# Reading the interface of a minibinder against SixA

The starting design is a helical minibinder of 80 residues that rests its second helix and its C-terminal end against the phosphohistidine phosphatase SixA from Succinatimonas. The structures are predictions, and every effect on binding reflects a model's assessment of the interface, not a measurement.

Target sequence: MIIIIMRHGQAAFCGADRELTADGVDEVKKTARNLCAHYSIKAILSSPKTRAVQTANAVKEALVRNNSAKIEILGDLTPSGEPDLCFDYINAKFAEKSNDAIVLISHIPLVQKMVEYACPKAEIPLFVTGSAFILEETDGRFTAKAFFTPSSEIFLD

Starting design: SLSKKEEEEKERGKKLFQKYFKEWLEEFGKLYKDDSEQLLQDKFYIYADKRADELKKSKKSDKKLLDELEQVKKFMEDLV

Here is the predicted structure of the unmutated complex.
């Protein structure tokens, strides 16, 4: 199973629940297009923050024809979320073996903590806005596969 | 809507963020001279989170610093 850990796009500086800037929307559309070109996304899980939901919408808009993946809000994906709770939810909901991908839309530091939790020996880059780290899960083990930004695709295997 | 207590907590967290971010920039800012403001804030938040985790593990930790860093982190949840 492929697990894609994505940080939301650039957000406006002001407001209690910040929205993506125009540049932020453009960032996440680029990353989403590249993700959908490489992976078959079957589910999108998003932090409840508006900037994360807007990022999830960009991923959904980039899905190939006939893909019916839906967005689910997961409160555990906020910046203060716990990686173990996030992976426990995924393991419970997606117990079926599949080559499809699940996209998690979240924030720092949680996105970095989730990769560290899954792959404690991996070198974890700083997640810039709109970036995504790709993991492959096989038999309870994780492999770091790639790191995508709006402007680059870096394969790690 | 925010209550009066919540607004006071947010303002205290903002002041603590400004203090500790300035101190962090004075110590580490030369390493990141070409970084954008957002990238500097992101790096600082990761630093503050790691520092708070280290303080939680220490039995003789500086409880005041831990409490202040947790308030900084709570304020920064809307920045990251």
């Amino acid at each position: 199973m492929i697990i894609i850990i994505m940080r939301h796009g650039q957000a406006a500086f002001c407001g209690a629940d910040r929205e993506l800037t125009a540049d932020g929307v453009d960032e996440v559309k680029k990353t989403a297009r590249n993700l959908c070109a490489h992976y078959s996304i079957k589910a999108i899980l998003s932090s409840p923050k508006t900037r994360a939901v807007q990022t999830a919408n960009a991923v959904k808009e980039a899905l190939v024809r006939n893909n019916s993946a839906k967005i689910e809000i997961l409160g555990d994906l906020t910046p203060s979320g716990e990686p173990d709770l996030c992976f426990d939810y995924i393991n419970a909901k997606f117990a079926e073996k599949s080559n499809d991908a699940i996209v998690l839309i979240s924030h720092i530091p949680l996105v970095q903590k989730m990769v560290e939790y899954a792959c404690p020996k991996a070198e974890i880059p700083l997640f810039v806005t709109g970036s995504a780290f790709i993991l492959e899960e096989t038999d309870g083990r994780f492999t770091a596969k790639a790191f995508f930004t709006p402007s680059s695709e870096i394969f790690l295997d | 809507s925010l209550s009066k207590k919540e607004e006071e907590e947010k303002e205290r967290g903002k002041k603590l963020f400004q203090k500790y971010f300035k101190e962090w920039l004075e110590e580490f800012g030369k390493l990141y001279k070409d970084d954008s403001e957002q990238l500097l804030q992101d790096k600082f938040y990761i630093y503050a989170d790691k520092r708070a985790d280290e303080l939680k593990k220490s039995k003789k930790s500086d409880k005041k610093l831990l409490d202040e860093l947790e308030q900084v982190k709570k304020f920064m949840e809307d920045l990251v």

Along binder helix 2, Leu39 and Lys43 lie against target Leu126, Tyr45 covers target Ile108 and Pro109, and Ile46 meets target Gln112. Binder Asp42 forms a salt bridge with target Arg7, while binder Asp49 and Asp53 pair with target Lys113. At the C-terminal end, binder residues 77 to 80 make hydrogen bonds involving backbone atoms with target His8, Arg18 and Arg51.

Each variant is built on the working design, the best one so far, and compared with it.

## D78E

What happens when Asp78, at the end of binder helix 3, is lengthened to glutamate?

Result: Predicted affinity is about the same, so the starting design remains the working design. Glu78 keeps the backbone hydrogen bond to target Arg18 and the salt bridge with target Lys49, and it also pairs with target Arg51. However, it comes close to the like charge of target Asp17, which may cancel the added attraction.

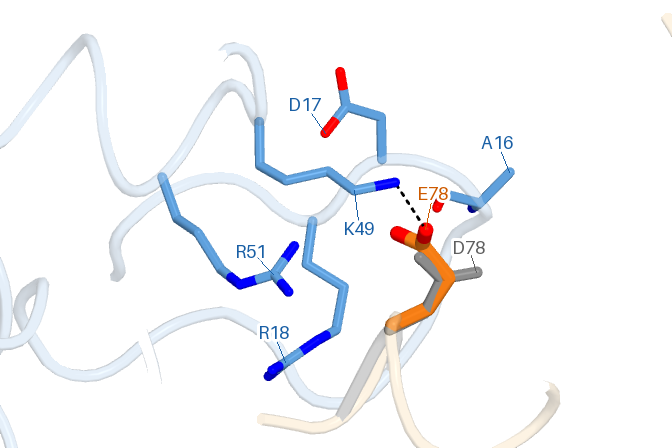
D78E beside target Asp17, Arg18, Lys49 and Arg51, with the old side chain gray, the new one orange and target residues blue. These views use one predicted model apiece and draw its polar contacts as dashes; only those that persist from model to model count as bonds in the text.

## D78G

How does the binder fare with glycine at the same position?

Result: Computed binding goes up sharply, and D78G enters the working design. The salt bridge with target Lys49 disappears, and binder Val80 leaves target Pro79. The backbone hydrogen bond from position 78 to target Arg18 survives, and binder Glu77 gains one to that arginine. Glycine allows backbone angles that other residues resist, so it may let the end of the chain settle better than either acid does.

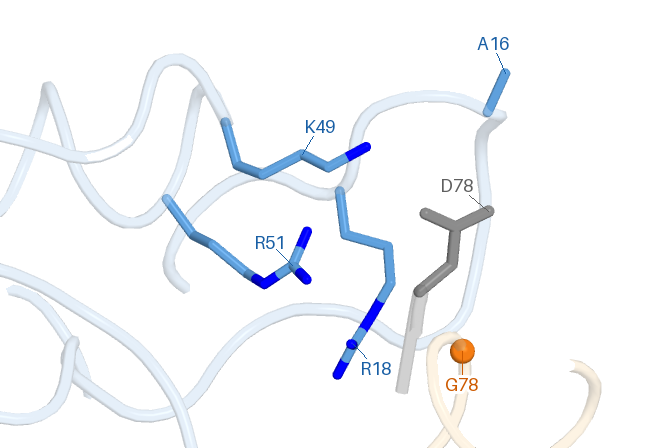
D78G with target Ala16, Arg18, Lys49 and Arg51.

## L31K

What follows from replacing Leu31 in binder helix 1 with lysine?

Result: The variant is more likely to bind, by the model, and the edit is carried forward. Neither residue has a steady contact with the target, so the interface does not explain the gain. A charged side chain may simply suit this spot on the binder better than a hydrophobic one.

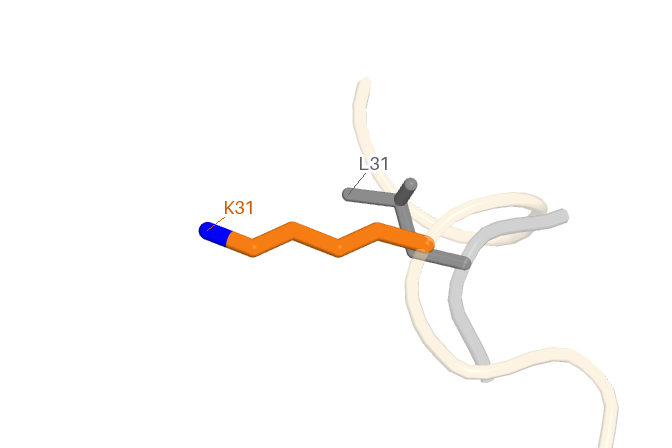
L31K, with no target residue close enough to be drawn.

## L39Q and K43R

In binder helix 2, what is the effect of changing Leu39 to glutamine and Lys43 to arginine together?

Result: Predicted affinity rises, and both edits join the working design. Both positions pack against target Leu126 before and after. Glutamine and arginine can lay their carbon chains on a leucine while leaving their polar tips in water, which may suit the edge of a hydrophobic patch. This variant alone cannot divide the credit between them.

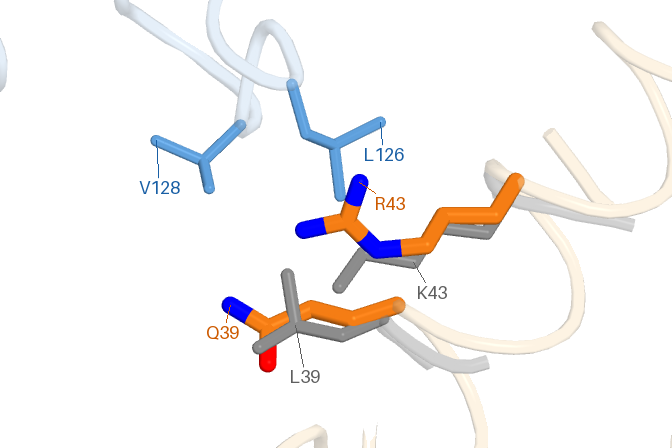
L39Q and K43R next to target Leu126 and Val128.

## L16Y and K50R

How does the design respond to tyrosine at position 16 in helix 1, combined with arginine at position 50 in helix 2?

Result: Computed binding holds roughly level, and neither edit is kept. Binder position 16 has no lasting target contact with either side chain. Binder Lys50 only grazes target Glu116, whereas Arg50 forms a salt bridge with it. Water competes for exposed charges, which could be why the new pairing brings no net gain.

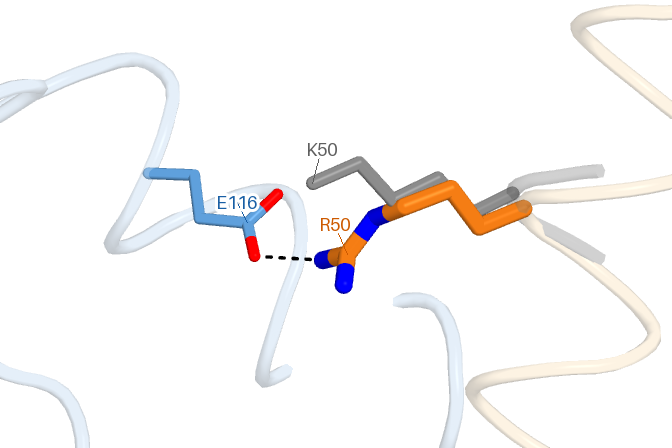
K50R and target Glu116.

## Y45M

What happens when flexible methionine replaces aromatic Tyr45 in binder helix 2?

Result: The variant is expected to bind about as well, and Tyr45 stays. Met45 covers the same target residues, Ile108 and Pro109. Elsewhere, binder Asp49 gains packing against target Lys113, and binder Glu77 against target Pro79. The position seems to need nonpolar surface more than a ring or hydroxyl group.

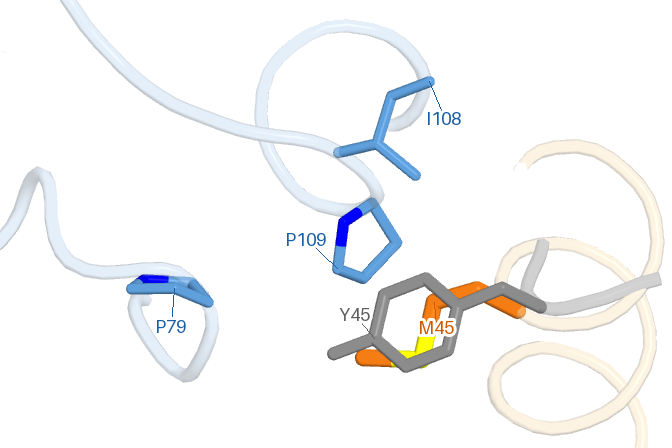
Y45M with target Pro79, Ile108 and Pro109.

## S36T

What does threonine do in place of Ser36, in the loop before binder helix 2?

Result: Predicted affinity hardly moves, and the edit is set aside. Neither small polar residue makes a steady target contact, so the extra methyl group apparently has nothing to add.

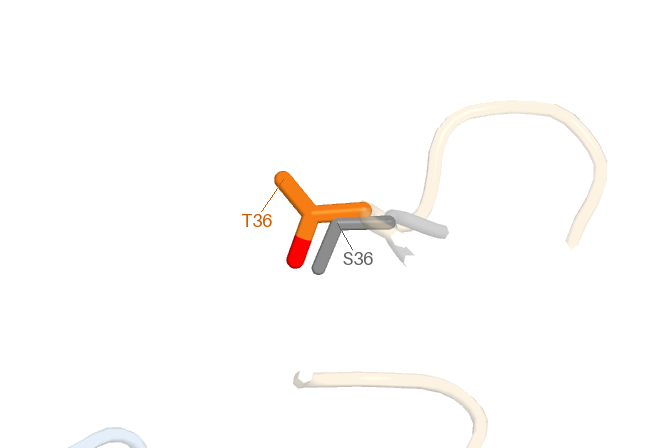
S36T, with no target residue within drawing range.

## F75Y

How does adding a hydroxyl group to Phe75 in binder helix 3 affect the design?

Result: By the model, the variant is about as likely to bind, so Phe75 remains. Although this position is close in sequence to the C-terminal contacts, neither ring steadily engages the target.

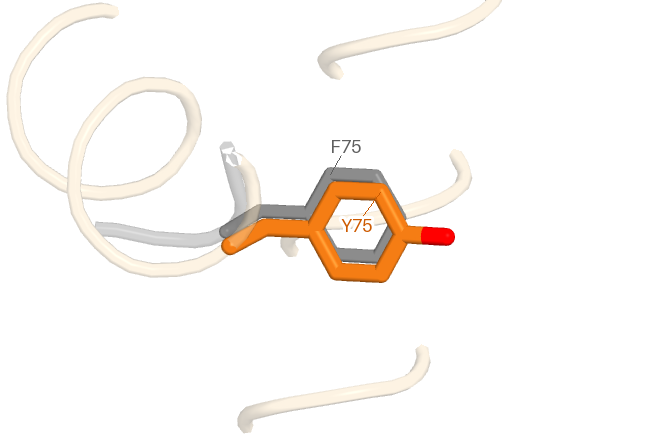
F75Y, with no target residue near enough to show.

## Q18E

What comes of turning Gln18 in binder helix 1 into glutamate?

Result: Computed binding is essentially unchanged, and the working design keeps Gln18. The edit adds a negative charge with little change in shape, at a position where neither residue has a regular partner on the target.

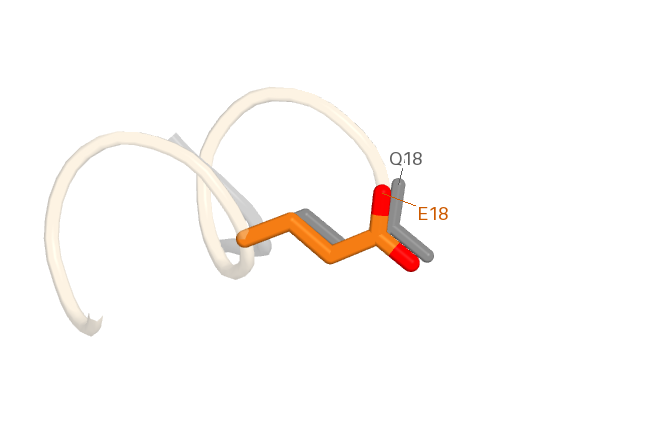
Q18E, with no target residue close enough to appear.

## R43K

What happens if binder Arg43 returns to lysine while Gln39 stays?

Result: This variant is expected to be a weaker binder, so Arg43 is retained. Both side chains rest on target Leu126 and carry the same charge. Arginine's broad, flat guanidinium group may cover the leucine better. Because it isolates position 43, this variant suggests that K43R contributed to the earlier paired gain.

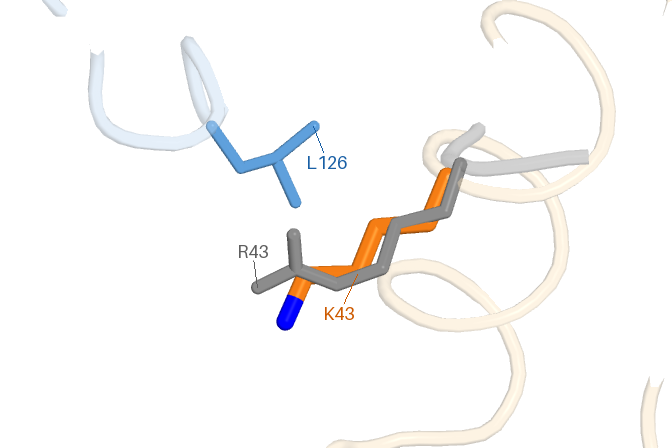
R43K against target Leu126.

## I46R

How does arginine fare in place of Ile46, midway along binder helix 2?

Result: Predicted affinity falls steeply, and the edit is dropped. Ile46 packs against target Ile108 and Gln112, but with Arg46 the model cannot place the binder with confidence, so no new contacts can be trusted. A long, charged side chain probably fits poorly in this sheltered, largely nonpolar spot.

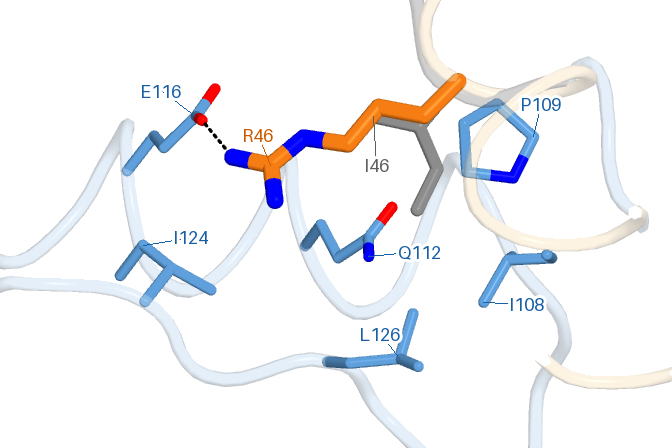
I46R among target Ile108, Pro109, Gln112, Glu116, Ile124 and Leu126.

## E77D

What is the effect of shortening Glu77 in binder helix 3 to aspartate?

Result: Computed binding goes down, and Glu77 stays. Its backbone hydrogen bond to target Arg18 gives way to one between Asp77 and target Arg51, along with packing on target Pro79. Binder Gly78 picks up a backbone bond to target Arg18, and binder Asp49 packs against target Lys113. These contacts do not clearly explain the loss, though aspartate's poorer fit in helices may unsettle this end of the binder.

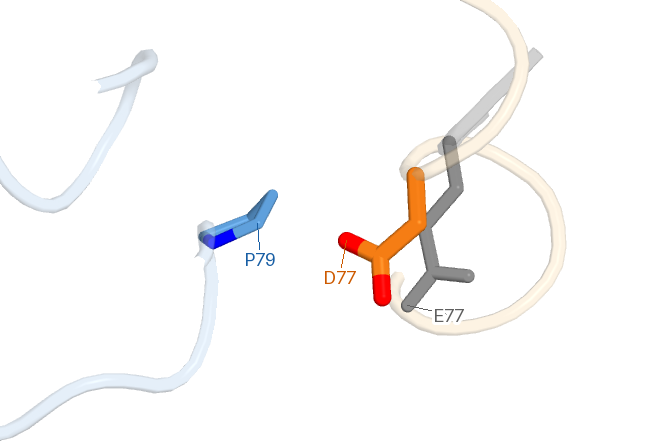
E77D near target Pro79.

## Q38F and G78D

What follows when phenylalanine replaces Gln38 in binder helix 2 and Gly78 returns to aspartate?

Result: The variant is far less likely to bind, by the model, and neither edit is kept. Phe38 packs on target Phe13, which Gln38 only brushes. Gly78 lightly touches target Phe13 and Arg18, while Asp78 keeps only the faint contact with Phe13. Losing glycine is the likelier cause, given the large gain from D78G alone, but a share for Q38F cannot be excluded.

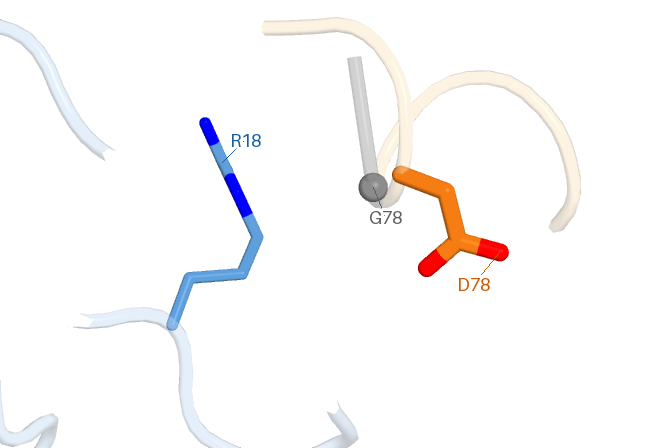
G78D beside target Arg18.

## Q39I

How does the binder respond to hydrophobic isoleucine in place of Gln39 in helix 2?

Result: Predicted affinity stays much the same, and Gln39 is retained. Both residues lie against target Leu126, which suggests that polar and nonpolar side chains can each supply the packing needed here.

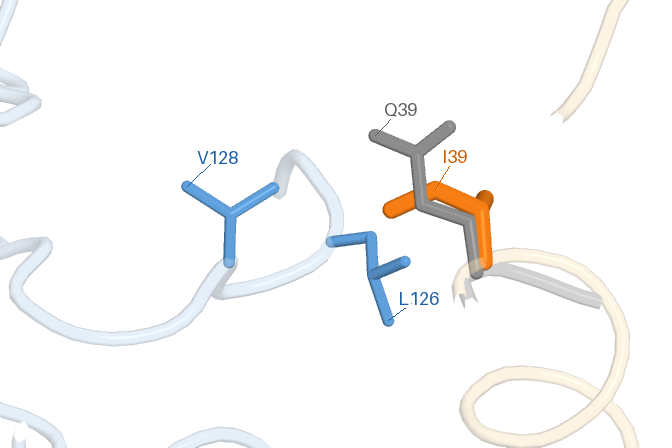
Q39I with target Leu126 and Val128.

## D42G

What happens when Asp42 in binder helix 2 becomes glycine?

Result: The model expects a weaker binder, so Asp42 stays. Aspartate forms a salt bridge with target Arg7 and packs against target Ile108 and Leu126. Gly42 loses the bridge and scarcely reaches those hydrophobic residues, and new packing of binder Glu77 on target Pro79 does not compensate. Glycine may also loosen the helix.

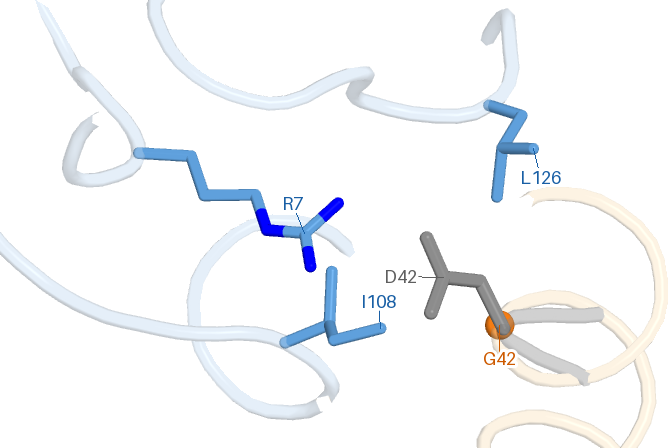
D42G with target Arg7, Ile108 and Leu126.

## I46V and L79F

What comes of trimming Ile46 in binder helix 2 to valine while enlarging Leu79 in helix 3 to phenylalanine?

Result: Computed binding shows no clear change, and the working design stands. Val46 preserves the packing on target Ile108 and Gln112. Phe79 packs on target Phe13, where Leu79 only skims target Phe13 and Arg18, and binder Gly78 gains a backbone hydrogen bond to target Arg18. Both edits may be neutral, or their effects may offset each other.

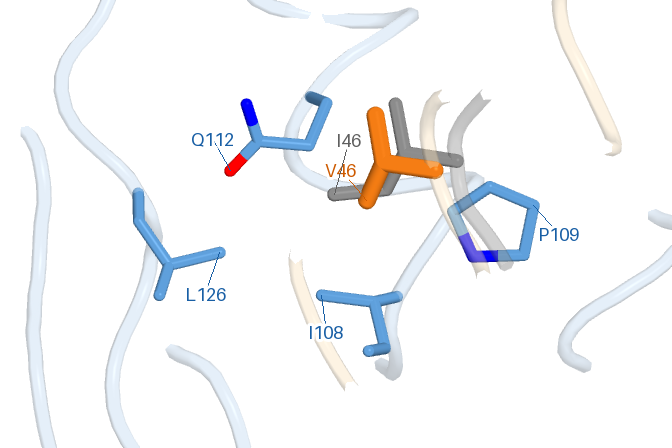
I46V with target Ile108, Pro109, Gln112 and Leu126.

## The final design

The best design overall carries L31K, L39Q, K43R and D78G. It is expected to be a much stronger binder than the starting design, and its interface is predicted with confidence.

Final design: SLSKKEEEEKERGKKLFQKYFKEWLEEFGKKYKDDSEQQLQDRFYIYADKRADELKKSKKSDKKLLDELEQVKKFMEGLV

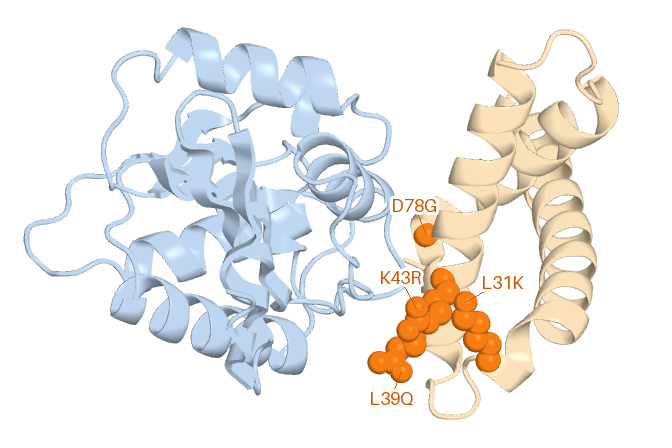
The whole final complex, with the target pale blue, the binder pale orange and the side chains that differ from the start as orange spheres.

## What this target wants from a binder

The predictions favor a helix laid across target Ile108, Pro109 and Leu126. Binder position 46 suits a compact hydrophobic residue, and position 45 accepts tyrosine or methionine. Against target Leu126, binder position 43 does better with arginine than lysine, while position 39 takes glutamine or isoleucine.

Acidic residues flank this patch. Binder Asp42 pairs with target Arg7, and binder Asp49 and Asp53 pair with target Lys113, although those last two positions are untested. At the C-terminal end, the model favors Glu77 and Gly78, with binder Glu77 and Val80 making backbone hydrogen bonds to target Arg18, and Val80 resting on target Ile108. Away from the interface, it prefers lysine to leucine at binder position 31.

The predictions argue against arginine at binder position 46, glycine at 42, aspartate at 77 and either acid at 78. They also show no net reward for the variants that add salt bridges to target Arg51 or Glu116, so an extra contact alone is not enough reason to keep an edit.